Researcher: The target is a VOC domain-containing protein: MPVTGPDFVSLQVRDLDAAQAFYEQYLGLVRSQAGPPHAVVFETKPIAFALRDVVPGTDLASVAQPGIGAAIWLHGTGVQAIHDALVADGHTIVSAPVDGPFGRTFTFADPDGYHVTLHDRA

The starting nanobody, numbered sequentially, is: QVQLQESGGGLVQPGGSLTLSCAASGYTDIALADGWFRQAPGKENEGVAAIMVSVGRTTYADSVKGRFTISRDNAKDTVYLRMNSLKPEDTAIYYCASQVENRKTGEFTVYWGQGTQVTVSS

The two are predicted to dock like this:
């Protein structure tokens, strides 16, 4: 099989430092020390998750929900605590927490408007 | 409105096998995931197994790995739990659940069946 599947995900963001701080503060992601200067690559599994500067010619600021039509699901622990911290600081919750086949699951909008779903069942 | 109906429960001896079924109807969208949960008297509801509807990826509670198999017939909207090597501690009411995402709002709703009793006793 020549293609083995998804290898990494990269999000274009309007303010790389602000986006890095958001994901580090709320999701506890750890930046890899090896990466290009225009991107932040996090040490995540099973694939790398990264943020990068907007590609020249892209007007991300005019887009209300970047990445619409794609689903970004992240697995972790402490899902309720992450939700509560986001709410306390006034961040947007797209879908409130539910308990179901994915465990405790909710969706938030990140600083650029990407919808990100967190769940705690591996 | 989504309706879930479990069947296949009953009394079985230790070491025996049962297959539970959960027939779903009334979806306006395809469910994201289906799962089986169980509740023994005096105990909390425990997630047993889950299956992602579109891709078929499965997860299991550690207590049932290697003994239980979840599967789904997408043409019939029916999810199954094949339970082998049953133990007295598997005695519980088993519930199926289906997590659905609203296409317009992104909101999650989890629908539950009414439950089917499984009793493992000699």
């Amino acid at each position: 099989m020549p293609v083995t599947g998804p290898d990494f995900v990269s999000l274009q963001v309007r303010d790389l430092d602000a986006a890095q701080a958001f994901y580090e503060q709320y999701l506890g992601l750890v930046r890899s020390q090896a990466g290009p200067p225009h991107a932040v690559v996090f040490e995540t599994k099973p694939i790398a998750f990264a943020l990068r500067d907007v590609v020249p010619g892209t007007d991300l600021a005019s887009v209300a929900q970047p990445g619409i039509g794609a689903a970004i699901w992240l697995h972790g622990t402490g899902v309720q605590a992450i939700h509560d911290a986001l709410v306390a600081d006034g961040h947007t919750i797209v879908s409130a927490p539910v308990d179901g086949p994915f465990g405790r699951t909710f969706t938030f909008a990140d600083p650029d408007g990407y919808h990100v779903t967190l769940h705690d069942r591996a | 409105q989504v309706q879930l109906q479990e069947s296949g429960g009953g009394l079985v001896q230790p070491g025996g096998s049962l297959t539970l079924s959960c027939a779903a109807s009334g979806y306006t969208d395809i469910a994201l995931a289906d799962g089986w949960f169980r509740q023994a008297p005096g105990k909390e509801n425990e997630g047993v197994a889950a299956i992602m509807v579109s891709v078929g990826r499965t997860t299991y509670a550690d207590s049932v790995k290697g003994r239980f198999t979840i599967s789904r017939d997408n043409a019939k909207d029916t999810v199954y739990l094949r339970m082998n090597s049953l133990k007295p501690e598997d005695t519980a009411i088993y519930y199926c659940a289906s997590q659905v995402e609203n296409r317009k709002t992104g909101e999650f709703t989890v629908y539950w069946g009414q439950g089917t009793q499984v009793t493992v006793s000699s």

Modeller: All structures and outcomes here are computer predictions, unconfirmed by experiment.

Researcher: The first trial is M52N. Met52, in the binder's CDR2, rests against target Phe102. What happens to binding?

Modeller: It likely goes down. No reliable pose emerges, so the new contacts are unknown. A short polar amide probably covers an aromatic ring less well than methionine does.

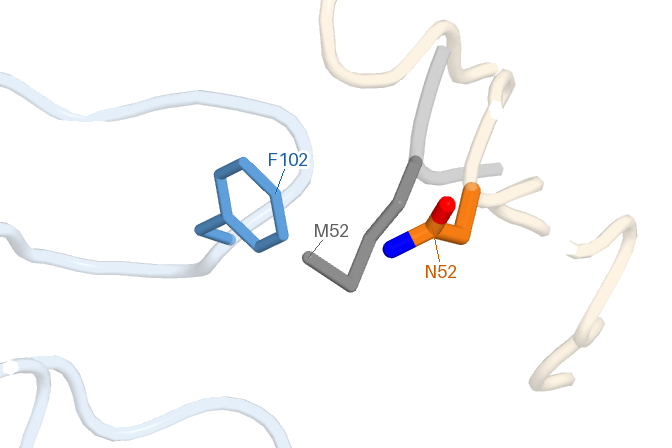
M52N beside target Phe102, with the old side chain gray, the new one orange and target residues blue. Dashes in these pictures mark polar contacts in a single prediction; a bond that most other predictions lack is treated as absent in the text.

Researcher: In G35L/E107D, Gly35 in CDR1 grazes target Pro101, and Glu107 in CDR3 grazes target Ser95. Which way does binding move?

Modeller: Downward: predicted binding deteriorates, and the pose is uncertain. Leucine may crowd a spot that held only glycine, but the shorter acid could also contribute.

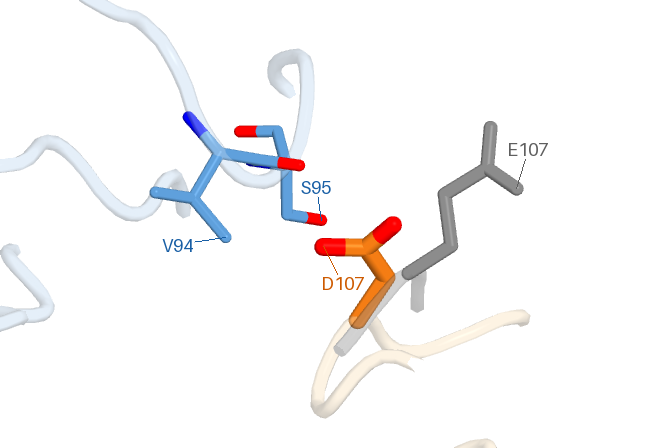
E107D near target Val94 and Ser95, with the variant laid onto the earlier design's pose.

Researcher: Take A50D/T59E, both in CDR2. Ala50 sits against target Pro101, and Thr59 hydrogen-bonds to target Arg121. How would you characterise the outcome?

Modeller: Impaired binding is predicted, without a dependable pose. Glutamate might pair with the arginine, but burying aspartate against proline would probably be costly.

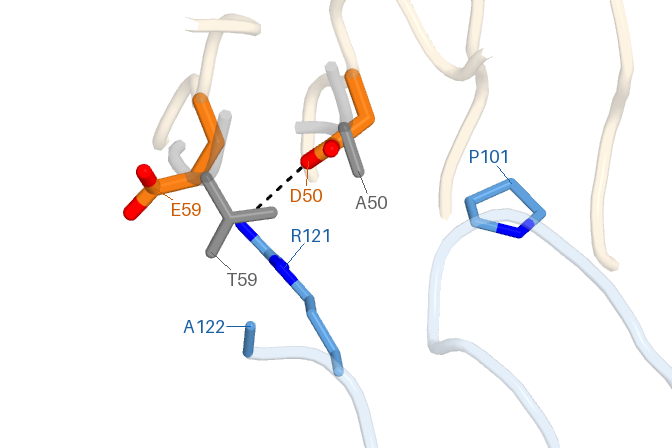
A50D/T59E with target Pro101, Arg121 and Ala122.

Researcher: T59I/Q99D changes that same threonine, along with Gln99 in CDR3, which lies against target Pro101 and Phe102. What does binding do?

Modeller: It likely falls, and the binder's placement is unclear. Isoleucine cannot make threonine's side-chain hydrogen bond, and aspartate brings charge near two nonpolar rings. This trial cannot separate those effects.

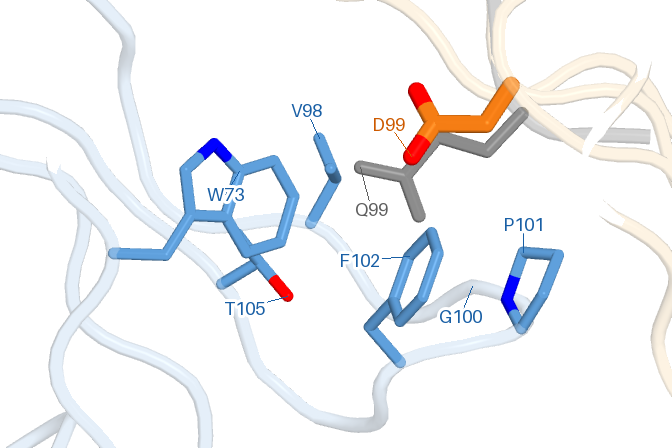
Q99D with target Val98, Pro101, Phe102 and their neighbours.

Researcher: Next is D34N/F108L. Asp34 brushes target Pro101. Phe108 in CDR3 contacts target Trp73, Ser95, Val98, Thr105 and Thr117, with a backbone hydrogen bond to Ser95. Which direction?

Modeller: Downward: modelled binding weakens, with no trustworthy pose. Leucine may cover too little of that broad patch, though Asn34 could share the responsibility.

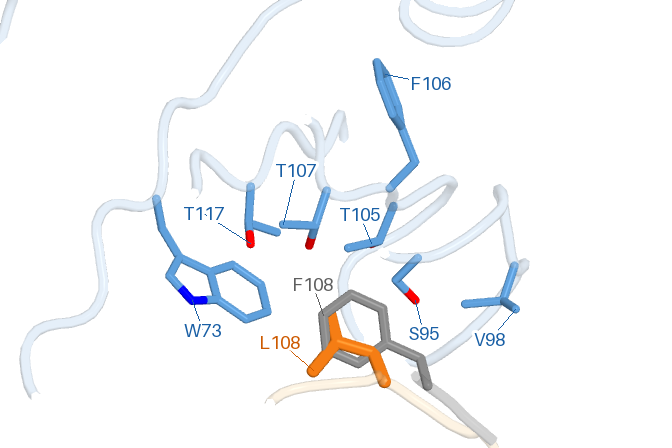
F108L among target residues including Trp73, Ser95, Val98 and Thr105.

Researcher: Q99G/T105L removes the glutamine side chain beside target Pro101 and Phe102, and replaces the binder's Thr105, which just reaches target Val94. What is the outcome?

Modeller: Weaker binding is expected, again with an unresolved pose. Glycine may forfeit packing and loosen CDR3, while leucine's part is unknown. The starting sequence remains the working design.

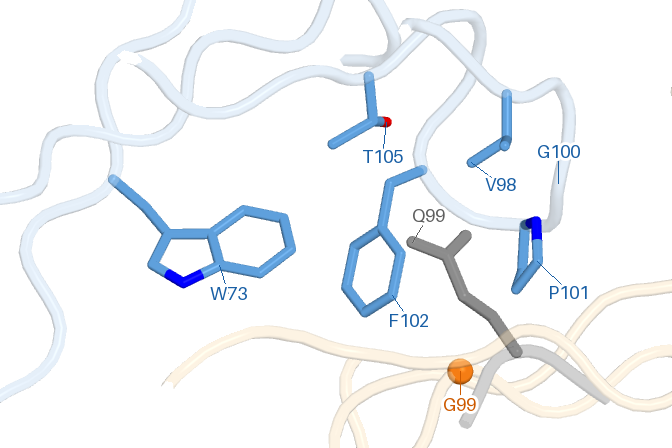
Q99G near target Val98, Gly100, Pro101 and Phe102.

Researcher: Now T59I alone, replacing the threonine that hydrogen-bonds to target Arg121. What happens to binding?

Modeller: It likely goes up a great deal, and this becomes the working design. Ile59 nestles against target Phe102, Arg121 and Ala122. The binder's Gly47 gains a backbone hydrogen bond to Arg121, Ala50 reaches target Phe102, and Met52 reaches target Trp73. Binder Leu32 and Gln99 lose Phe102, and Phe37 loses target Gly100.

A branched hydrocarbon probably suits the ring and arginine's nonpolar stem better than a hydroxyl does. The result also implicates Q99D in the earlier pair's decline.

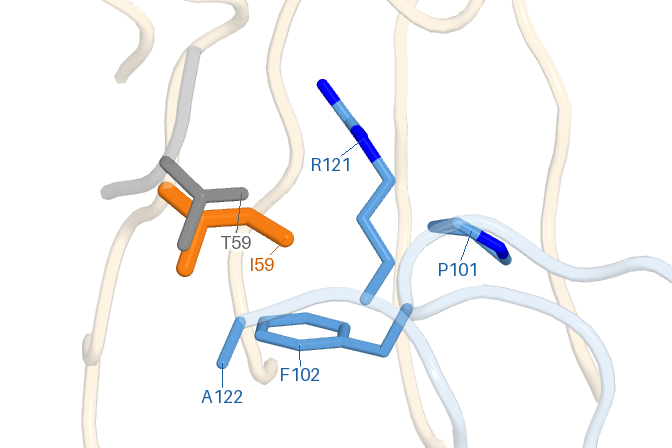
T59I with target Pro101, Phe102, Arg121 and Ala122.

Researcher: In V55T/F108K, Val55 has no persistent target contact, while Phe108 now lies against target Ser95, Val98, Thr105, Phe106 and Thr117. Which way does binding go?

Modeller: Downward: predicted binding declines. Thr55 makes no lasting contact either. Lys108 hydrogen-bonds to target Thr107 and, through the backbone, to Ser95, but packs only against Ser95. The binder's Gly106 also loses its backbone bond to Ser95. Polar bonds probably cannot repay the lost ring packing.

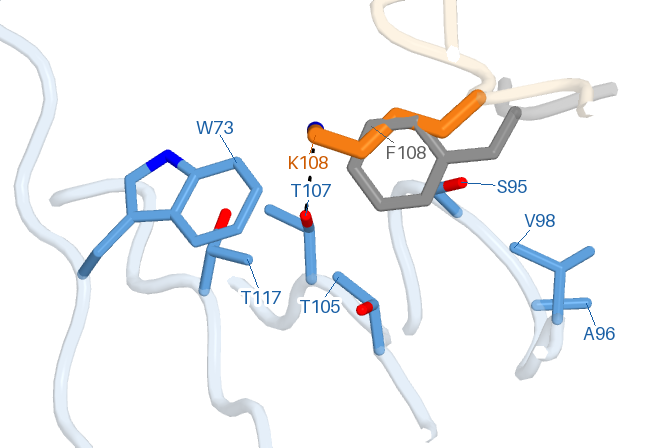
F108K near target Ser95, Val98, Thr105 and Thr107.

Researcher: Consider A33P/E101R. Ala33 in CDR1 touches target Pro101 and Phe102, and the binder's Glu101 has no regular partner. How do you characterise this variant?

Modeller: Severely impaired binding is predicted. Arg101 hydrogen-bonds to target Thr107 and Thr117, but Pro33 loses alanine's contacts. Binder Asp34 and Gln99 pick up target Phe102 as Ile59 loses it, and Gly106 loses its bond to target Ser95. Proline may distort CDR1, or arginine may shift the binder.

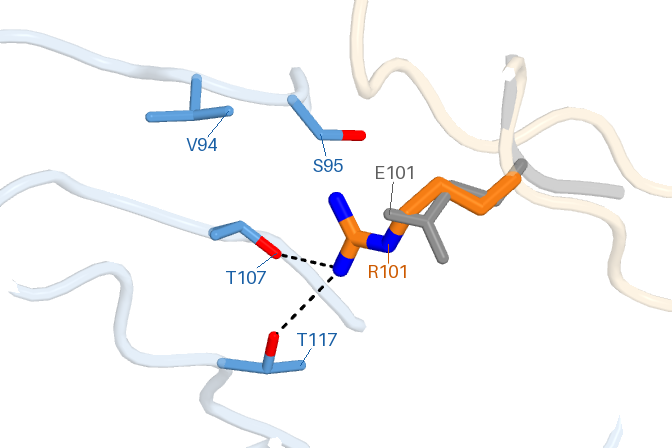
E101R with target Val94, Ser95, Thr107 and Thr117.

Researcher: L32T/F108L changes Leu32, which skims target Trp73, and the phenylalanine on the patch around target Val98. What happens to binding?

Modeller: It likely drops. Thr32 has no stable contact. Leu108 holds target Ser95, Val98 and Thr105 but misses Phe106 and Thr117, and binder Gly106 again loses its Ser95 bond. Either mutation may leave too little nonpolar surface against the target.

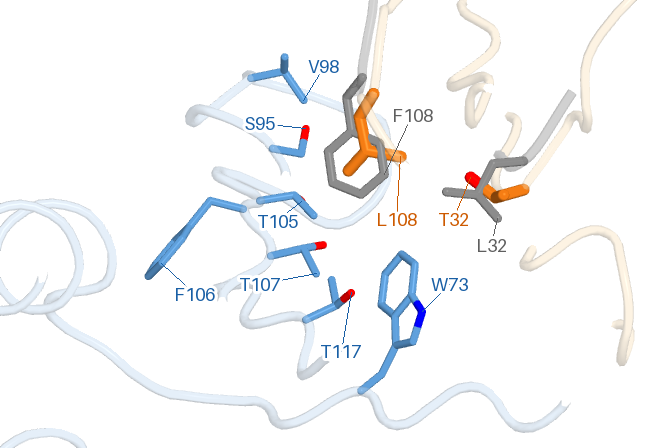
L32T/F108L with target residues including Trp73, Ser95, Val98 and Thr105.

Researcher: A50W/F108S alters that phenylalanine and Ala50, which now contacts both target Pro101 and Phe102. What is the direction?

Modeller: Steeply downward: expected binding deteriorates, and no convincing pose is found. Tryptophan may be too bulky for alanine's space, while serine offers little to replace the ring.

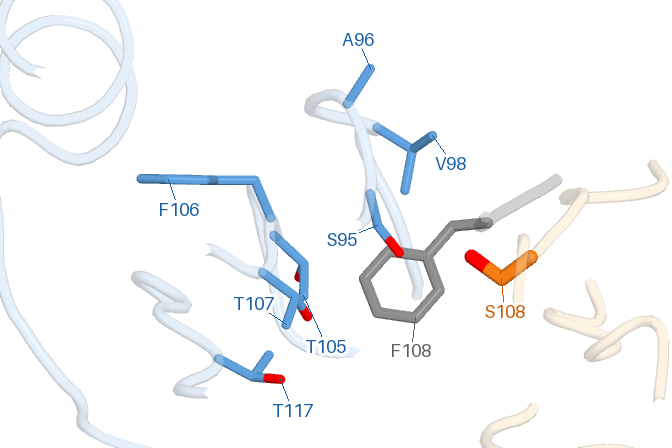
F108S near target Ser95, Val98 and Thr105, with the variant laid onto the earlier design's pose.

Researcher: A50D/R57A changes the same alanine, plus Arg57 in CDR2, which lightly touches target Phe102 and Ala122. What is the outcome?

Modeller: Much weaker binding is predicted, with the pose in doubt. Both variants containing Asp50 decline, consistent with charge being unwelcome against the target's rings, though neither isolates it.

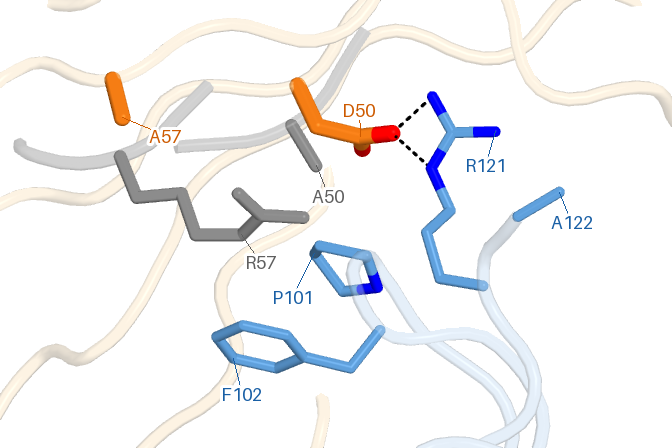
A50D/R57A with target Pro101, Phe102, Arg121 and Ala122.

Researcher: D34N/F108K combines mutations at the aspartate brushing target Pro101 and the phenylalanine covering target Val98. What does binding do?

Modeller: It likely decreases. Asn34 still only brushes Pro101. Lys108 again bonds to target Ser95 and Thr107 while giving up most of the packing, and binder Gly106 loses its bond. The same pattern with a different companion mutation points toward the lysine.

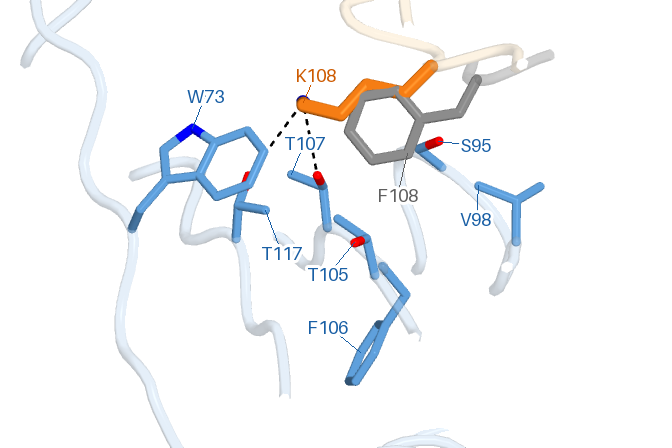
F108K among target residues including Ser95, Val98, Thr105 and Thr107.

Researcher: In G106L/E107Q, the binder's Gly106 makes a backbone hydrogen bond to target Ser95, and Glu107 grazes target Val94 and Ser95. Which way does binding move?

Modeller: Upward: predicted binding improves, and both mutations join the working design. Leu106 keeps the backbone bond and adds packing against Val94. Gln107 hydrogen-bonds to the backbone of target Val94 and Ala96. Leucine suits a nonpolar valine, and an amide can donate bonds that a carboxylate cannot, so either or both may help.

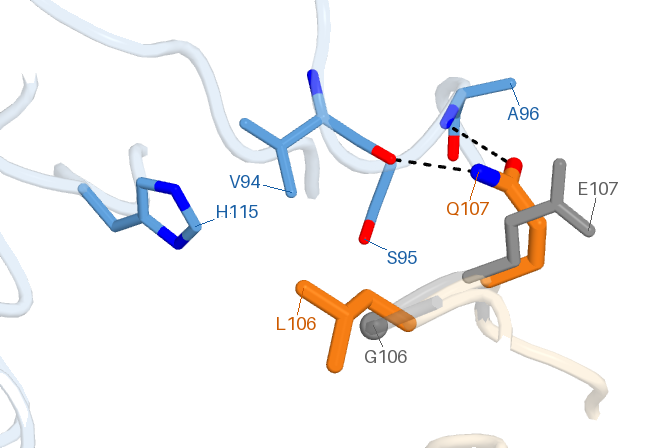
G106L/E107Q with target Val94, Ser95, Ala96 and His115.

Researcher: R57Y/E101Q replaces the arginine at the edge of target Phe102 and Ala122, and the glutamate with no regular partner. How would you characterise it?

Modeller: Improved binding is predicted, and both carry forward. Tyr57 settles against Phe102, while Gln101 just touches target Ser95. Binder Leu32 gains packing on target Trp73 and Gln99 on target Pro101, though Gly47 loses its bond to target Arg121 and Phe108 loses target Phe106. Contact between aromatic rings is a plausible reason, but removing the charges may also matter.

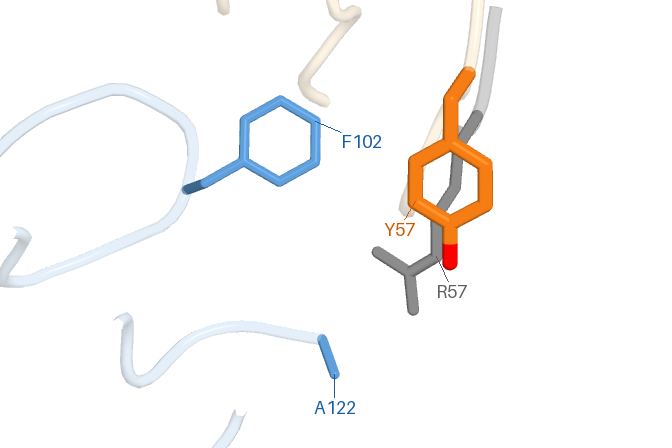
R57Y beside target Phe102 and Ala122.

Researcher: A50M lengthens the alanine that sits against target Pro101 and Phe102. What happens to binding?

Modeller: It likely goes down sharply, so Ala50 stays. Met50 touches the same two residues. Binder Gln99, Gln107 and Phe108 gain contacts, but Leu32 and Met52 lose target Trp73, and Tyr57 loses Phe102. Even nonpolar bulk here seems to displace neighbouring side chains.

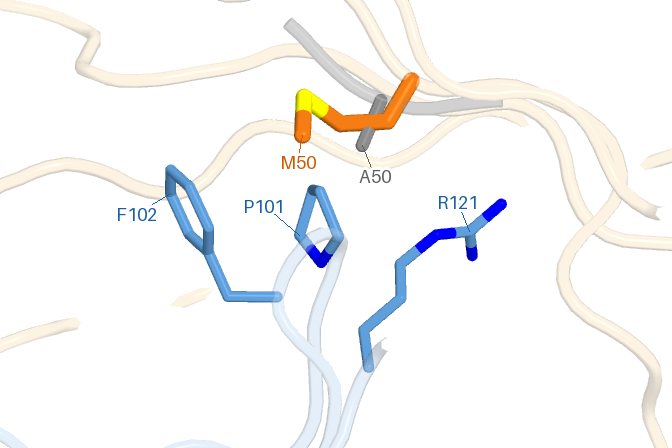
A50M with target Pro101, Phe102 and Arg121.

Researcher: Which design is best overall?

Modeller: The one carrying R57Y/T59I/E101Q/G106L/E107Q. Its predicted binding is far better than the start's, and its interface is modelled with confidence: QVQLQESGGGLVQPGGSLTLSCAASGYTDIALADGWFRQAPGKENEGVAAIMVSVGYTIYADSVKGRFTISRDNAKDTVYLRMNSLKPEDTAIYYCASQVQNRKTLQFTVYWGQGTQVTVSS

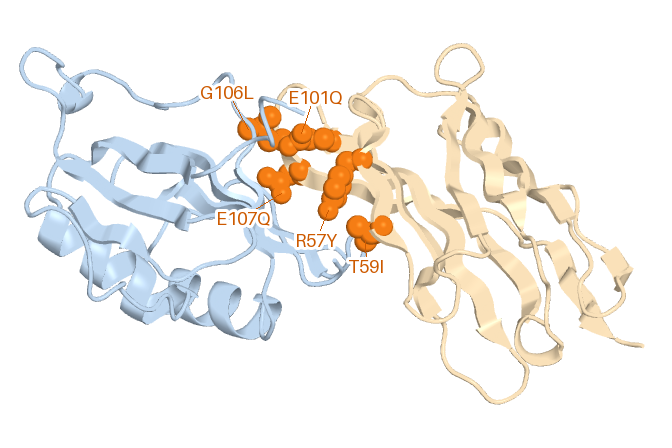
The final complex, with the target pale blue, the binder pale orange and side chains that differ from the start as orange spheres.

Researcher: What does this target want from a binder?

Modeller: The predictions favor a close, largely nonpolar fit around target Pro101 and Phe102. The binder supplies small alanines at 33 and 50, surrounded by Phe37, Met52, Tyr57, Ile59 and Gln99, with Leu32 and Met52 covering target Trp73. Isoleucine at 59 is the clearest single gain.

Along target Val94 to Val98, they favor nonpolar Leu106 and Val110, an amide at 107 that bonds to the target's backbone, and an aromatic ring at 108. Support for that ring, as for most positions, comes from paired mutations.

They disfavor bulk at binder position 50, asparagine at 52 and aspartate at 99. Charge at 50, proline at 33 and trading the ring at 108 for polar bonds probably also weaken the fit.